# Supplementary Note: Stepwise Substitutions in a Minibinder against an AMIN-like Domain-Containing Lipoprotein

The target is an AMIN-like domain-containing (lipo)protein from unclassified *Streptomyces*, and the sequence shown may be one domain of it. The binder is a 72-residue minibinder. Both the structures and the outcomes below are computed, with predicted interfaces standing in for any laboratory measurement of binding.

Target sequence: ECDGRPRRTACSFDRIVIDVKGKLPPTTVRRVKELRYDGSGKKVPLAGKHFLEIKFSPAAAHNNAGRNVYKGPRLIKLNLPKLKGFALTGDFEGVVTFGAAFDSKPSYTTKQLHRPERFVLDIAHRNTCRPSH

Starting binder sequence: MTREQFLAKLRAVKESGEYLIIRIFEADEDDDEEEYDPEKTAEEFLAAKAKGKRMVIYLYSDREELAALLAQ

In the starting model, the first strand of the binder lies along a target strand. Backbone-to-backbone hydrogen bonds join binder Y19, I21, R23, F25 and A27 to target K21, D19, V17, R15 and F13, and binder E29 continues the pairing to target C11 from a loop. Side chains on this strand do two jobs. Binder I22 and I24 sit in a greasy patch made by target I18, F86, F98, I16 and L78, while binder R23 forms a salt bridge with target D19.

Around this core, the acidic loop of the binder meets a basic region of the target, where binder E33 forms salt bridges with R15 and K111. Binder Y36 rests on target D19. On the second binder strand, Y58 contacts target P73 and I76, and Y60 lies against target Y70.

Each step below is compared with the parent sequence, meaning the best design up to that point.

## 1. R23Y and A27E

When R23Y and A27E are introduced together, the complex with the target is predicted to be much weaker, so the parent sequence stays as it is. In the parent, R23 pairs with the backbone of target V17 and forms a salt bridge with target D19, while A27 pairs with F13 and touches R15. The new model gives no reliable placement for either replacement. A likely factor is that tyrosine has no positive charge to offer D19, though the pair cannot be separated.

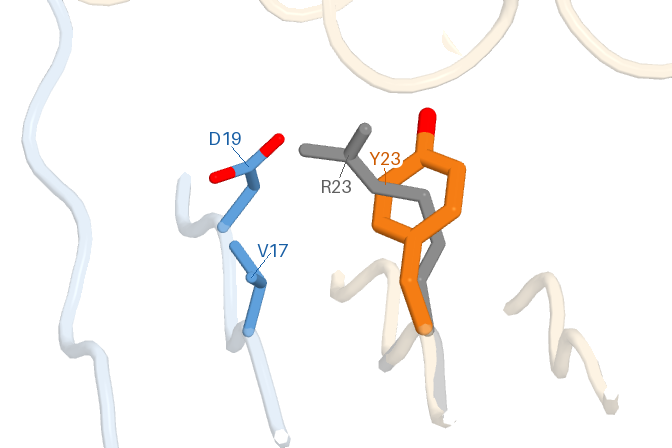
Close-up of R23Y, with the old side chain in gray, the new one in orange and target residues V17 and D19 in blue. Here and below, any dashes link polar atoms that lie close in one sampled model; some don't hold up in repeat predictions, and the text doesn't count them.

## 2. R23P and E34I

The reading for R23P with E34I is a probable loss in affinity, and a large one; the parent sequence is kept. Position 23 again starts with its backbone pairing to target V17 and its salt bridge to D19. E34 is a minor contributor, only brushing target R118. Neither new residue is placed with confidence. Proline lacks the backbone N–H of other residues and carries no charge, which probably makes it a poor fit in a paired strand facing D19.

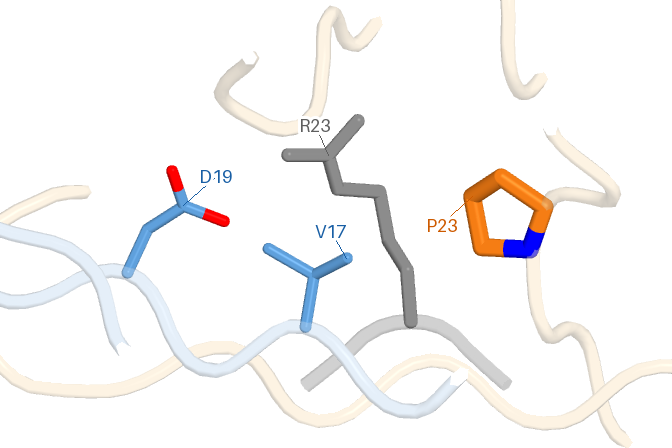
Close-up of R23P, laid onto the pose of the earlier design, with target residues V17 and D19.

## 3. I21A and E35G

With I21A and E35G, this binder is predicted to grip the target better, and the double variant becomes the new parent sequence. A21 keeps the backbone pairing with target D19 that I21 had. At position 35, the glutamate's contact with target P116 shrinks to slight contact with D19, P116 and R118. Since the pairing at position 21 runs through the backbone, the smaller side chain probably costs little there. The contacts do not show where the gain comes from, or which substitution supplies it.

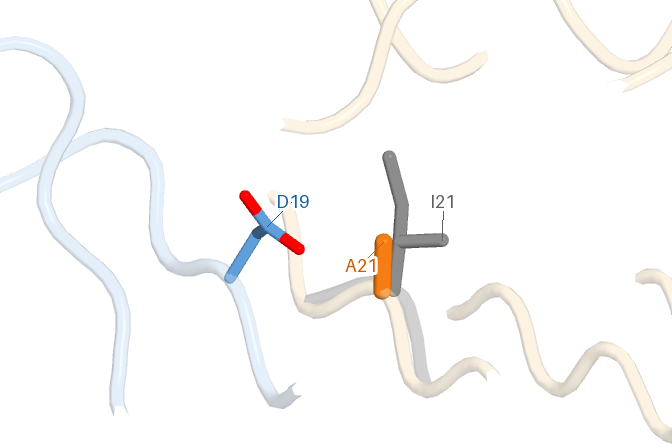
Close-up of I21A, with target residue D19.

## 4. I22A and D28N

If I22A and D28N are engineered into this binder, the target is expected to find it a much looser partner. The parent sequence does not change. I22 fills a hydrophobic site formed by target I18, F86 and F98; A22 makes only faint contact with V17, I18 and F86. N28, by contrast, keeps the contact with target S12 and adds A10. The likeliest reason for the loss is that alanine is too small to fill the site at position 22, although D28N is present too.

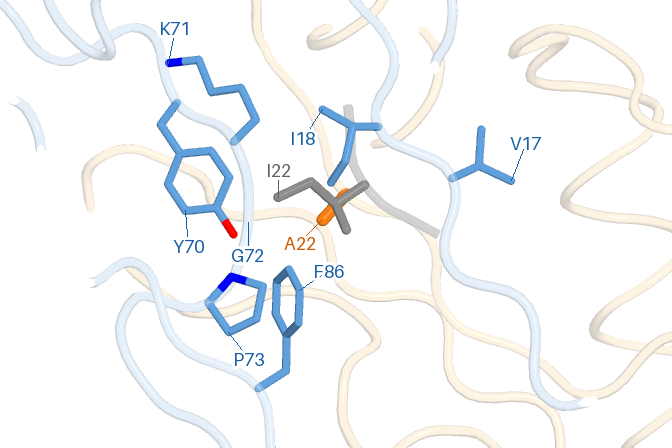
Close-up of I22A, with target residues V17, I18, Y70, K71, G72, P73 and F86.

## 5. E26S and Y36N

When E26S and Y36N are introduced, the complex with the target is modelled as much weaker, and the parent sequence is retained. E26 lies against target L80 and P81 but has its negative charge near that of D14. S26 exchanges all this for a hydrogen bond to D14. Y36 packs on target D19 and bonds to it through its backbone; N36 keeps only a hydrogen bond. Elsewhere, binder S16 and Y19 lose their backbone bonds to target K21. The new polar contacts probably do not repay the lost packing, but the two changes cannot be told apart.

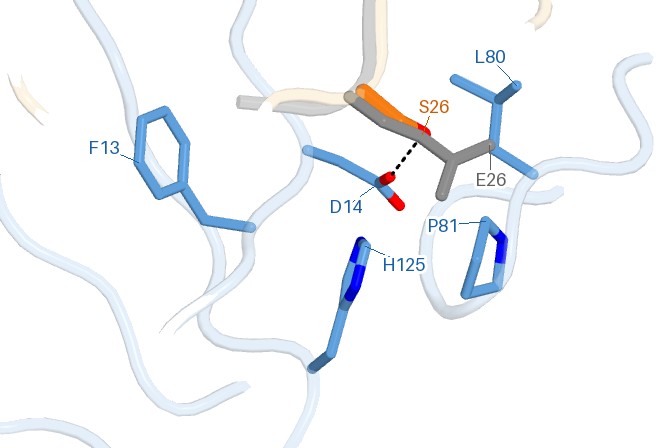
Close-up of E26S, with target residues F13, D14, L80, P81 and H125.

## 6. Y60I and E65A

The reading for Y60I with E65A is a probable loss in affinity, and the parent sequence carries on. Y60 packs on target L88 and its side chain hydrogen-bonds to the backbone of P73; I60 does little more than approach V69. E65 also gives up real contacts, namely packing on target K71 and a side-chain bond to the backbone of G72, and A65 hardly replaces them. Both new side chains are unable to hydrogen-bond, which probably contributes. A new bond from binder R54 to target N79 does not offset the change.

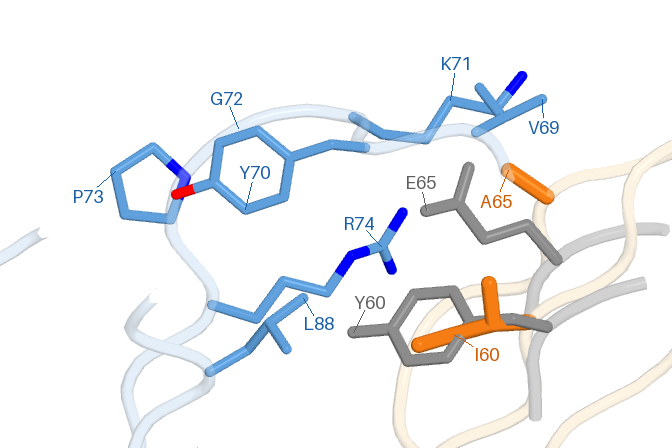
Close-up of Y60I and E65A, with target residues V69, Y70, K71, G72, P73, R74 and L88.

## 7. I22L and D31E

With I22L and D31E, this binder is predicted to grip the target far worse, so the parent sequence stands. L22 is as greasy as I22 and still packs on target F86, but it loses I18 and F98. Position 31 lies near target R15 without firm contact both before and after. Isoleucine and leucine differ in shape, not in size, so the site around position 22 may be sensitive to where the side chain branches. Contacts in the acidic loop also shift, including a lost backbone bond from binder D32 to target R15.

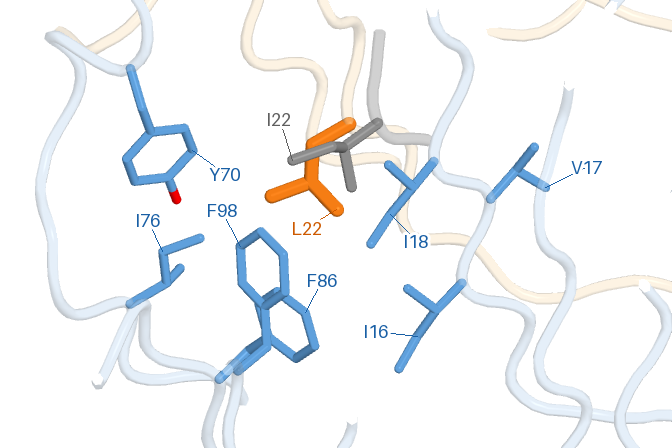
Close-up of I22L, with target residues I16, V17, I18, Y70, I76, F86 and F98.

## 8. E29R and Y58M

If E29R and Y58M are engineered into this binder, the target is expected to find it a tighter partner, and this version becomes the parent sequence. E29 starts with a salt bridge to target R8 and backbone pairing with C11; R29 has a backbone bond to R15 instead. M58 keeps every contact of Y58, on target P73, I76 and F86. Methionine is probably accepted because it is also large and hydrophobic. Nearby, binder D30 and D31 gain salt bridges to target K111 and R15, while E33 loses its own to K111. The source of the gain cannot be assigned to either change.

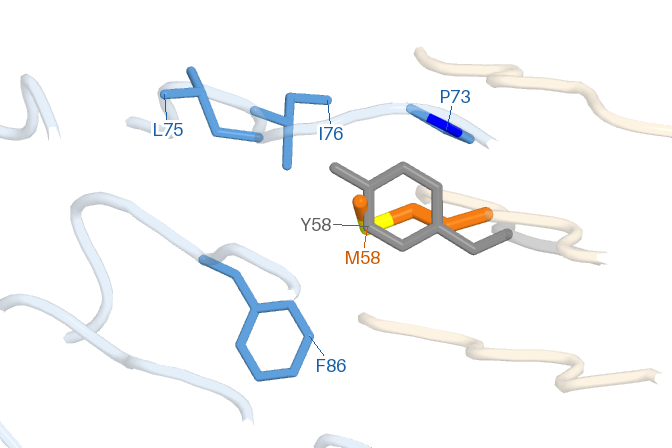
Close-up of Y58M, with target residues P73, L75, I76 and F86.

## 9. L66N

When L66N is introduced, the complex with the target is predicted to be tighter, and the substitution is carried into the parent sequence. Neither L66 nor N66 has a steady contact with the target. The changes elsewhere are mixed: binder E18 now packs on target Y70, but Y19 loses V20 and I24 loses L83. The contacts do not explain this improvement.

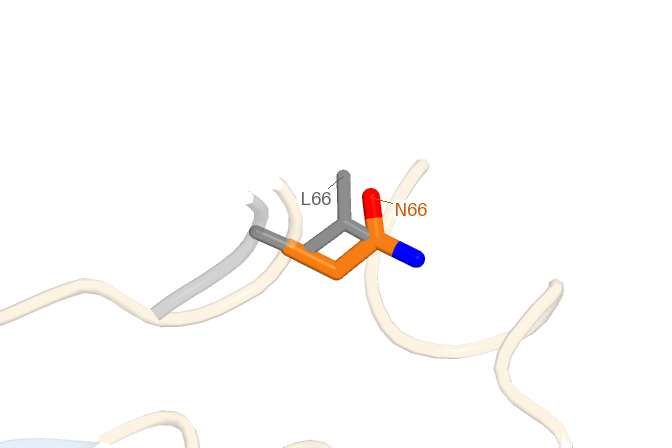
Close-up of L66N, where no target residue is close enough to be drawn.

## 10. L20M and A67S

The reading for L20M with A67S is probably no real difference in affinity, and the parent sequence is left alone. L20 packs on target V20, Y70 and F98. M20 keeps Y70 and F98 and exchanges V20 for V96. Position 67 stays at the edge, lightly touching target K71 and G72 with either residue. Leucine and methionine are both hydrophobic and similar in size, which probably explains the even result.

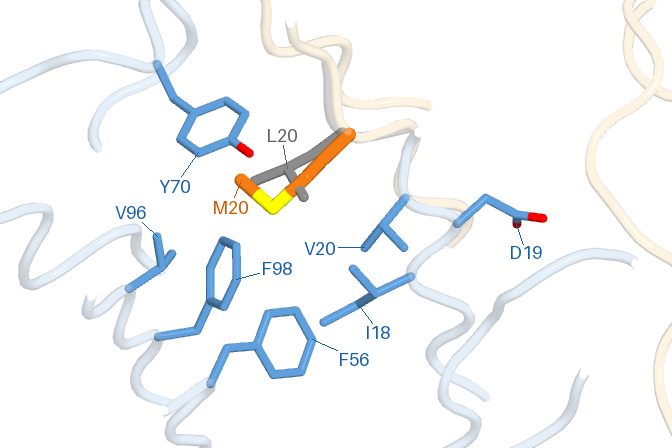
Close-up of L20M, with target residues I18, D19, V20, F56, Y70, V96 and F98.

## 11. R23F

With R23F, this binder is predicted to grip the target much worse, and the parent sequence is kept. The substitution stands alone, so the loss belongs to position 23. F23 retains the backbone pairing with target V17 but loses the packing there and the salt bridge to D19. The missing positive charge opposite D19 is the probable reason. Some acidic-loop contacts disappear as well, among them the backbone bond from binder D31 to target K111.

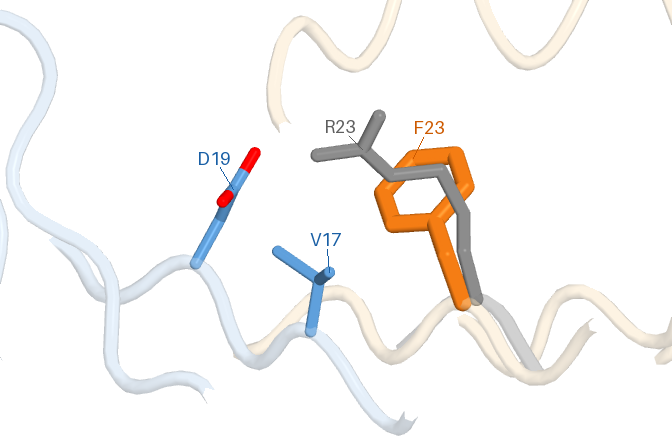
Close-up of R23F, with target residues V17 and D19.

## 12. Y36K

If Y36K is engineered into this binder, the target is expected to find it a much looser partner; the parent sequence is unchanged. Y36 packs on target D19 and bonds to it through its backbone. K36 leaves D19 and lies against P116 and R118 instead, and the whole binder shifts in the model. Binder G17 loses its backbone bond to target K21, and L20 no longer reaches V20. Losing the aromatic ring that rested on D19 is a plausible cause.

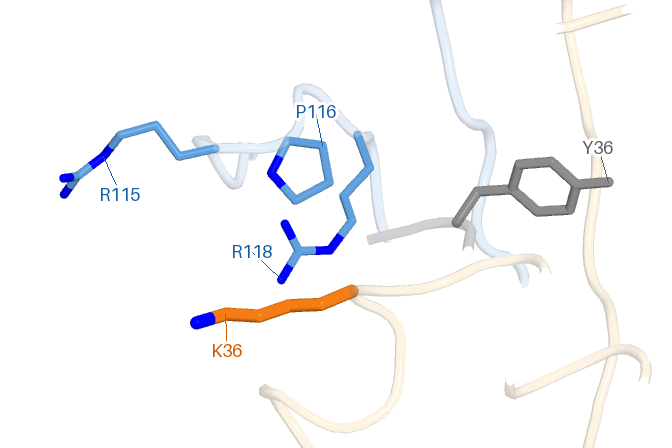
Close-up of Y36K, with the old binder laid onto the new pose and target residues R115, P116 and R118.

## 13. E18N and L69F

When E18N and L69F are introduced, the complex with the target is modelled as weaker, so the parent sequence remains. E18 packs on target V69 and Y70, whereas N18 only grazes K21, N64 and N68. F69 keeps L69's contacts with target P73 and I76 and adds Y70. Nearby, binder L20 loses Y70 and F98, and G17 loses its backbone bond to K21. The shorter asparagine may be the weak point, but the pair does not prove it.

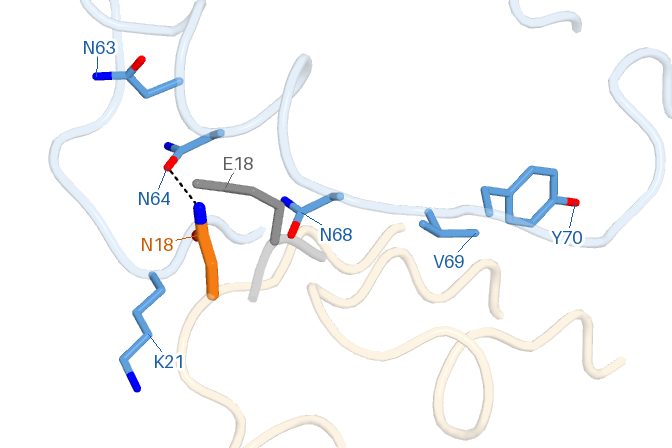
Close-up of E18N, with target residues K21, N63, N64, N68, V69 and Y70.

## 14. Y60R

The reading for Y60R is a probable loss in affinity, and the parent sequence is retained. Y60 packs on target Y70, G72, P73 and L88, and its side chain hydrogen-bonds to the backbone of P73. R60 holds on to Y70 alone. Arginine is long and can hydrogen-bond, but it has no aromatic ring, and that is probably what this site misses.

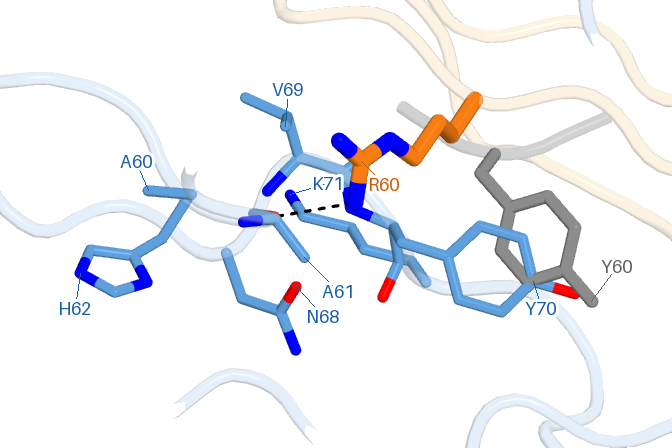
Close-up of Y60R, with target residues A60, A61, H62, N68, V69, Y70 and K71.

## 15. R54F

With R54F, this binder is predicted to grip the target worse, and the parent sequence stays in place. R54 hydrogen-bonds to target N79 and packs on L80. F54 packs on L78 and L80 but leaves N79 without its bond, probably because phenylalanine's side chain has no polar group. Binder D31 also loses its salt bridge to target R15 and its backbone bond to K111.

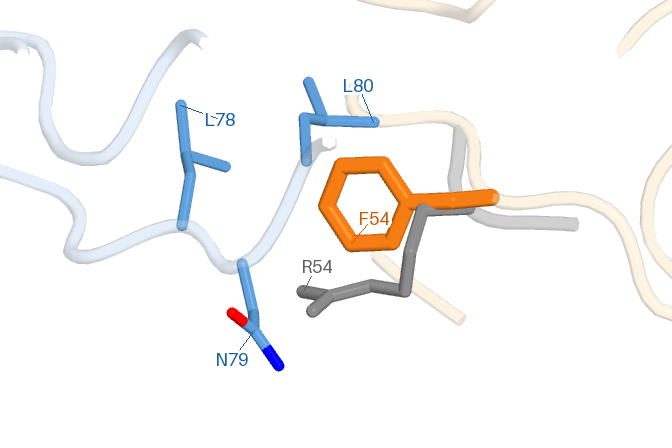
Close-up of R54F, with target residues L78, N79 and L80.

## 16. R23F and R29K

If R23F and R29K are engineered into this binder, the target is expected to find it a looser partner, and the parent sequence persists. F23 this time keeps both the backbone pairing and the packing on target V17, and it touches D19. It still cannot form the salt bridge, which is the probable cost. K29 loses the backbone bond that R29 makes to target R15, so it may share in the loss.

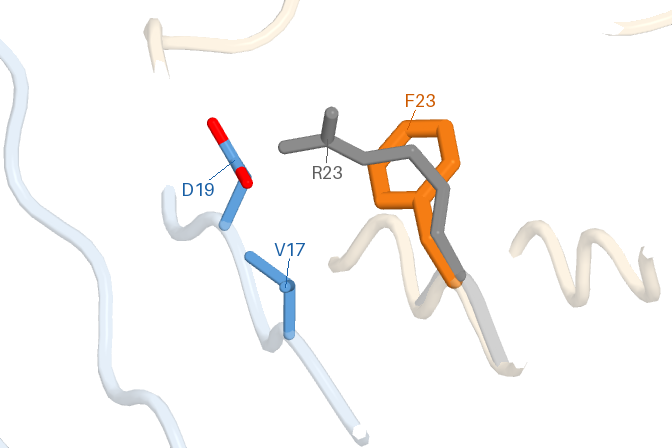
Close-up of R23F, with target residues V17 and D19.

## 17. I24Q and R54K

When I24Q and R54K are introduced, the complex with the target is predicted to be far weaker, and the parent sequence is kept. I24 packs on target I16, L78 and F86, and R54 bonds to N79 while resting on L80. The model places neither replacement reliably. Glutamine's polar amide probably suits the greasy site at position 24 poorly, though the lysine may also matter.

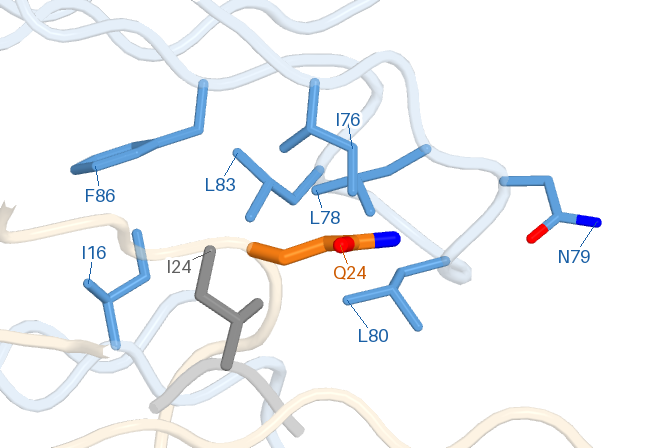
Close-up of I24Q, laid onto the pose of the earlier design, with target residues I16, I76, L78, N79, L80, L83 and F86.

## 18. F25L and E26R

The reading for F25L with E26R is probably no real difference in affinity, so the parent sequence does not change. L25 keeps the backbone pairing and packing with target R15 but drops V17. R26 stays on target L80 and P81, loses H125, and no longer places a negative charge near D14. That relief may balance the lost packing.

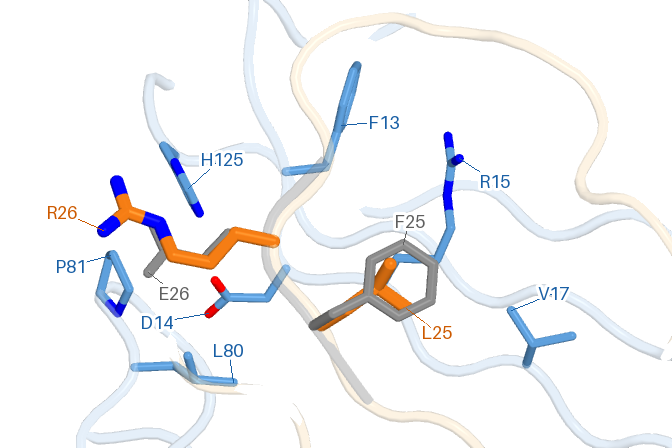
Close-up of F25L and E26R, with target residues F13, D14, R15, V17, L80, P81 and H125.

## 19. G17F and I24H

With G17F and I24H, this binder is predicted to grip the target much worse, and the parent sequence is retained. G17 contributes a backbone bond to target K21, and I24 packs on I16, L78 and F86. Neither new residue has a dependable position in the model. Histidine is more polar than isoleucine and probably fits that hydrophobic site badly, but the effect of G17F cannot be separated.

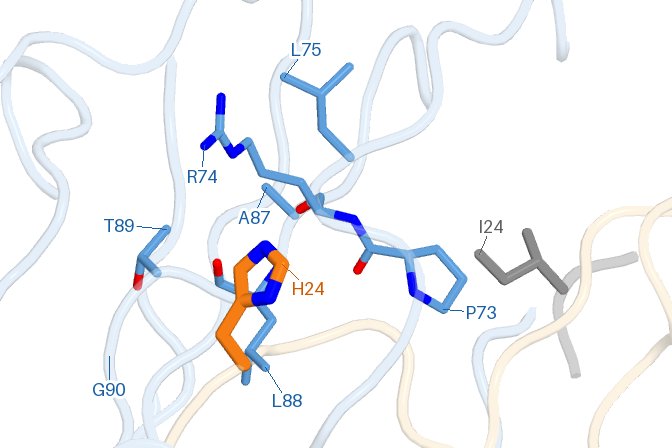
Close-up of I24H, laid onto the pose of the earlier design, with target residues P73, R74, L75, A87, L88, T89 and G90.

## Final design and what this target wants

The best design overall is the parent sequence from Step 9, which carries I21A, E35G, E29R, Y58M and L66N. It is predicted to bind far better than the starting design.

Final binder sequence: MTREQFLAKLRAVKESGEYLAIRIFEADRDDDEEGYDPEKTAEEFLAAKAKGKRMVIMLYSDREENAALLAQ

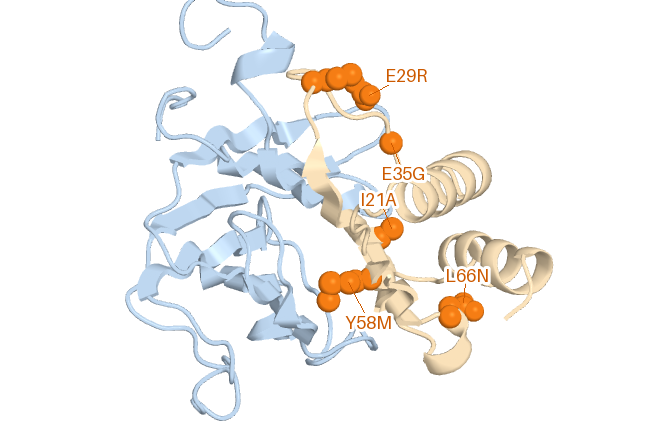
The whole final complex, with the target in pale blue, the binder in pale orange and the side chains that differ from the start as orange spheres.

The predictions favor a binder strand that pairs with target residues F13 to K21 and keeps a positive charge opposite D19. Arginine at position 23 is the clearest requirement: tyrosine, proline and phenylalanine all fare worse, and phenylalanine does so even when it is the only change.

Beside it, positions 22 and 24 call for hydrophobic side chains that fill the patch around target I16, I18, L78, F86 and F98. Isoleucine is the best choice tried at both. Alanine and leucine at 22, and glutamine and histidine at 24, all go with large predicted losses, though always alongside a second substitution.

Tyrosine is favored at positions 36 and 60. Lysine at 36 and arginine at 60 each lose ground alone, and the paired tests of asparagine at 36 and isoleucine at 60 point the same way. Position 54 favors arginine, which reaches target N79 and still packs on L80; phenylalanine alone is worse.

Other positions look more forgiving. Methionine seems acceptable at 20 and 58, alanine at 21, and leucine with arginine at 25 and 26, all judged from paired changes. Asparagine at 66 helps by itself, for reasons the contacts do not reveal.

The main things to avoid are removing the charge at 23, putting polar or undersized side chains into the hydrophobic patch, and giving up the tyrosines at 36 and 60.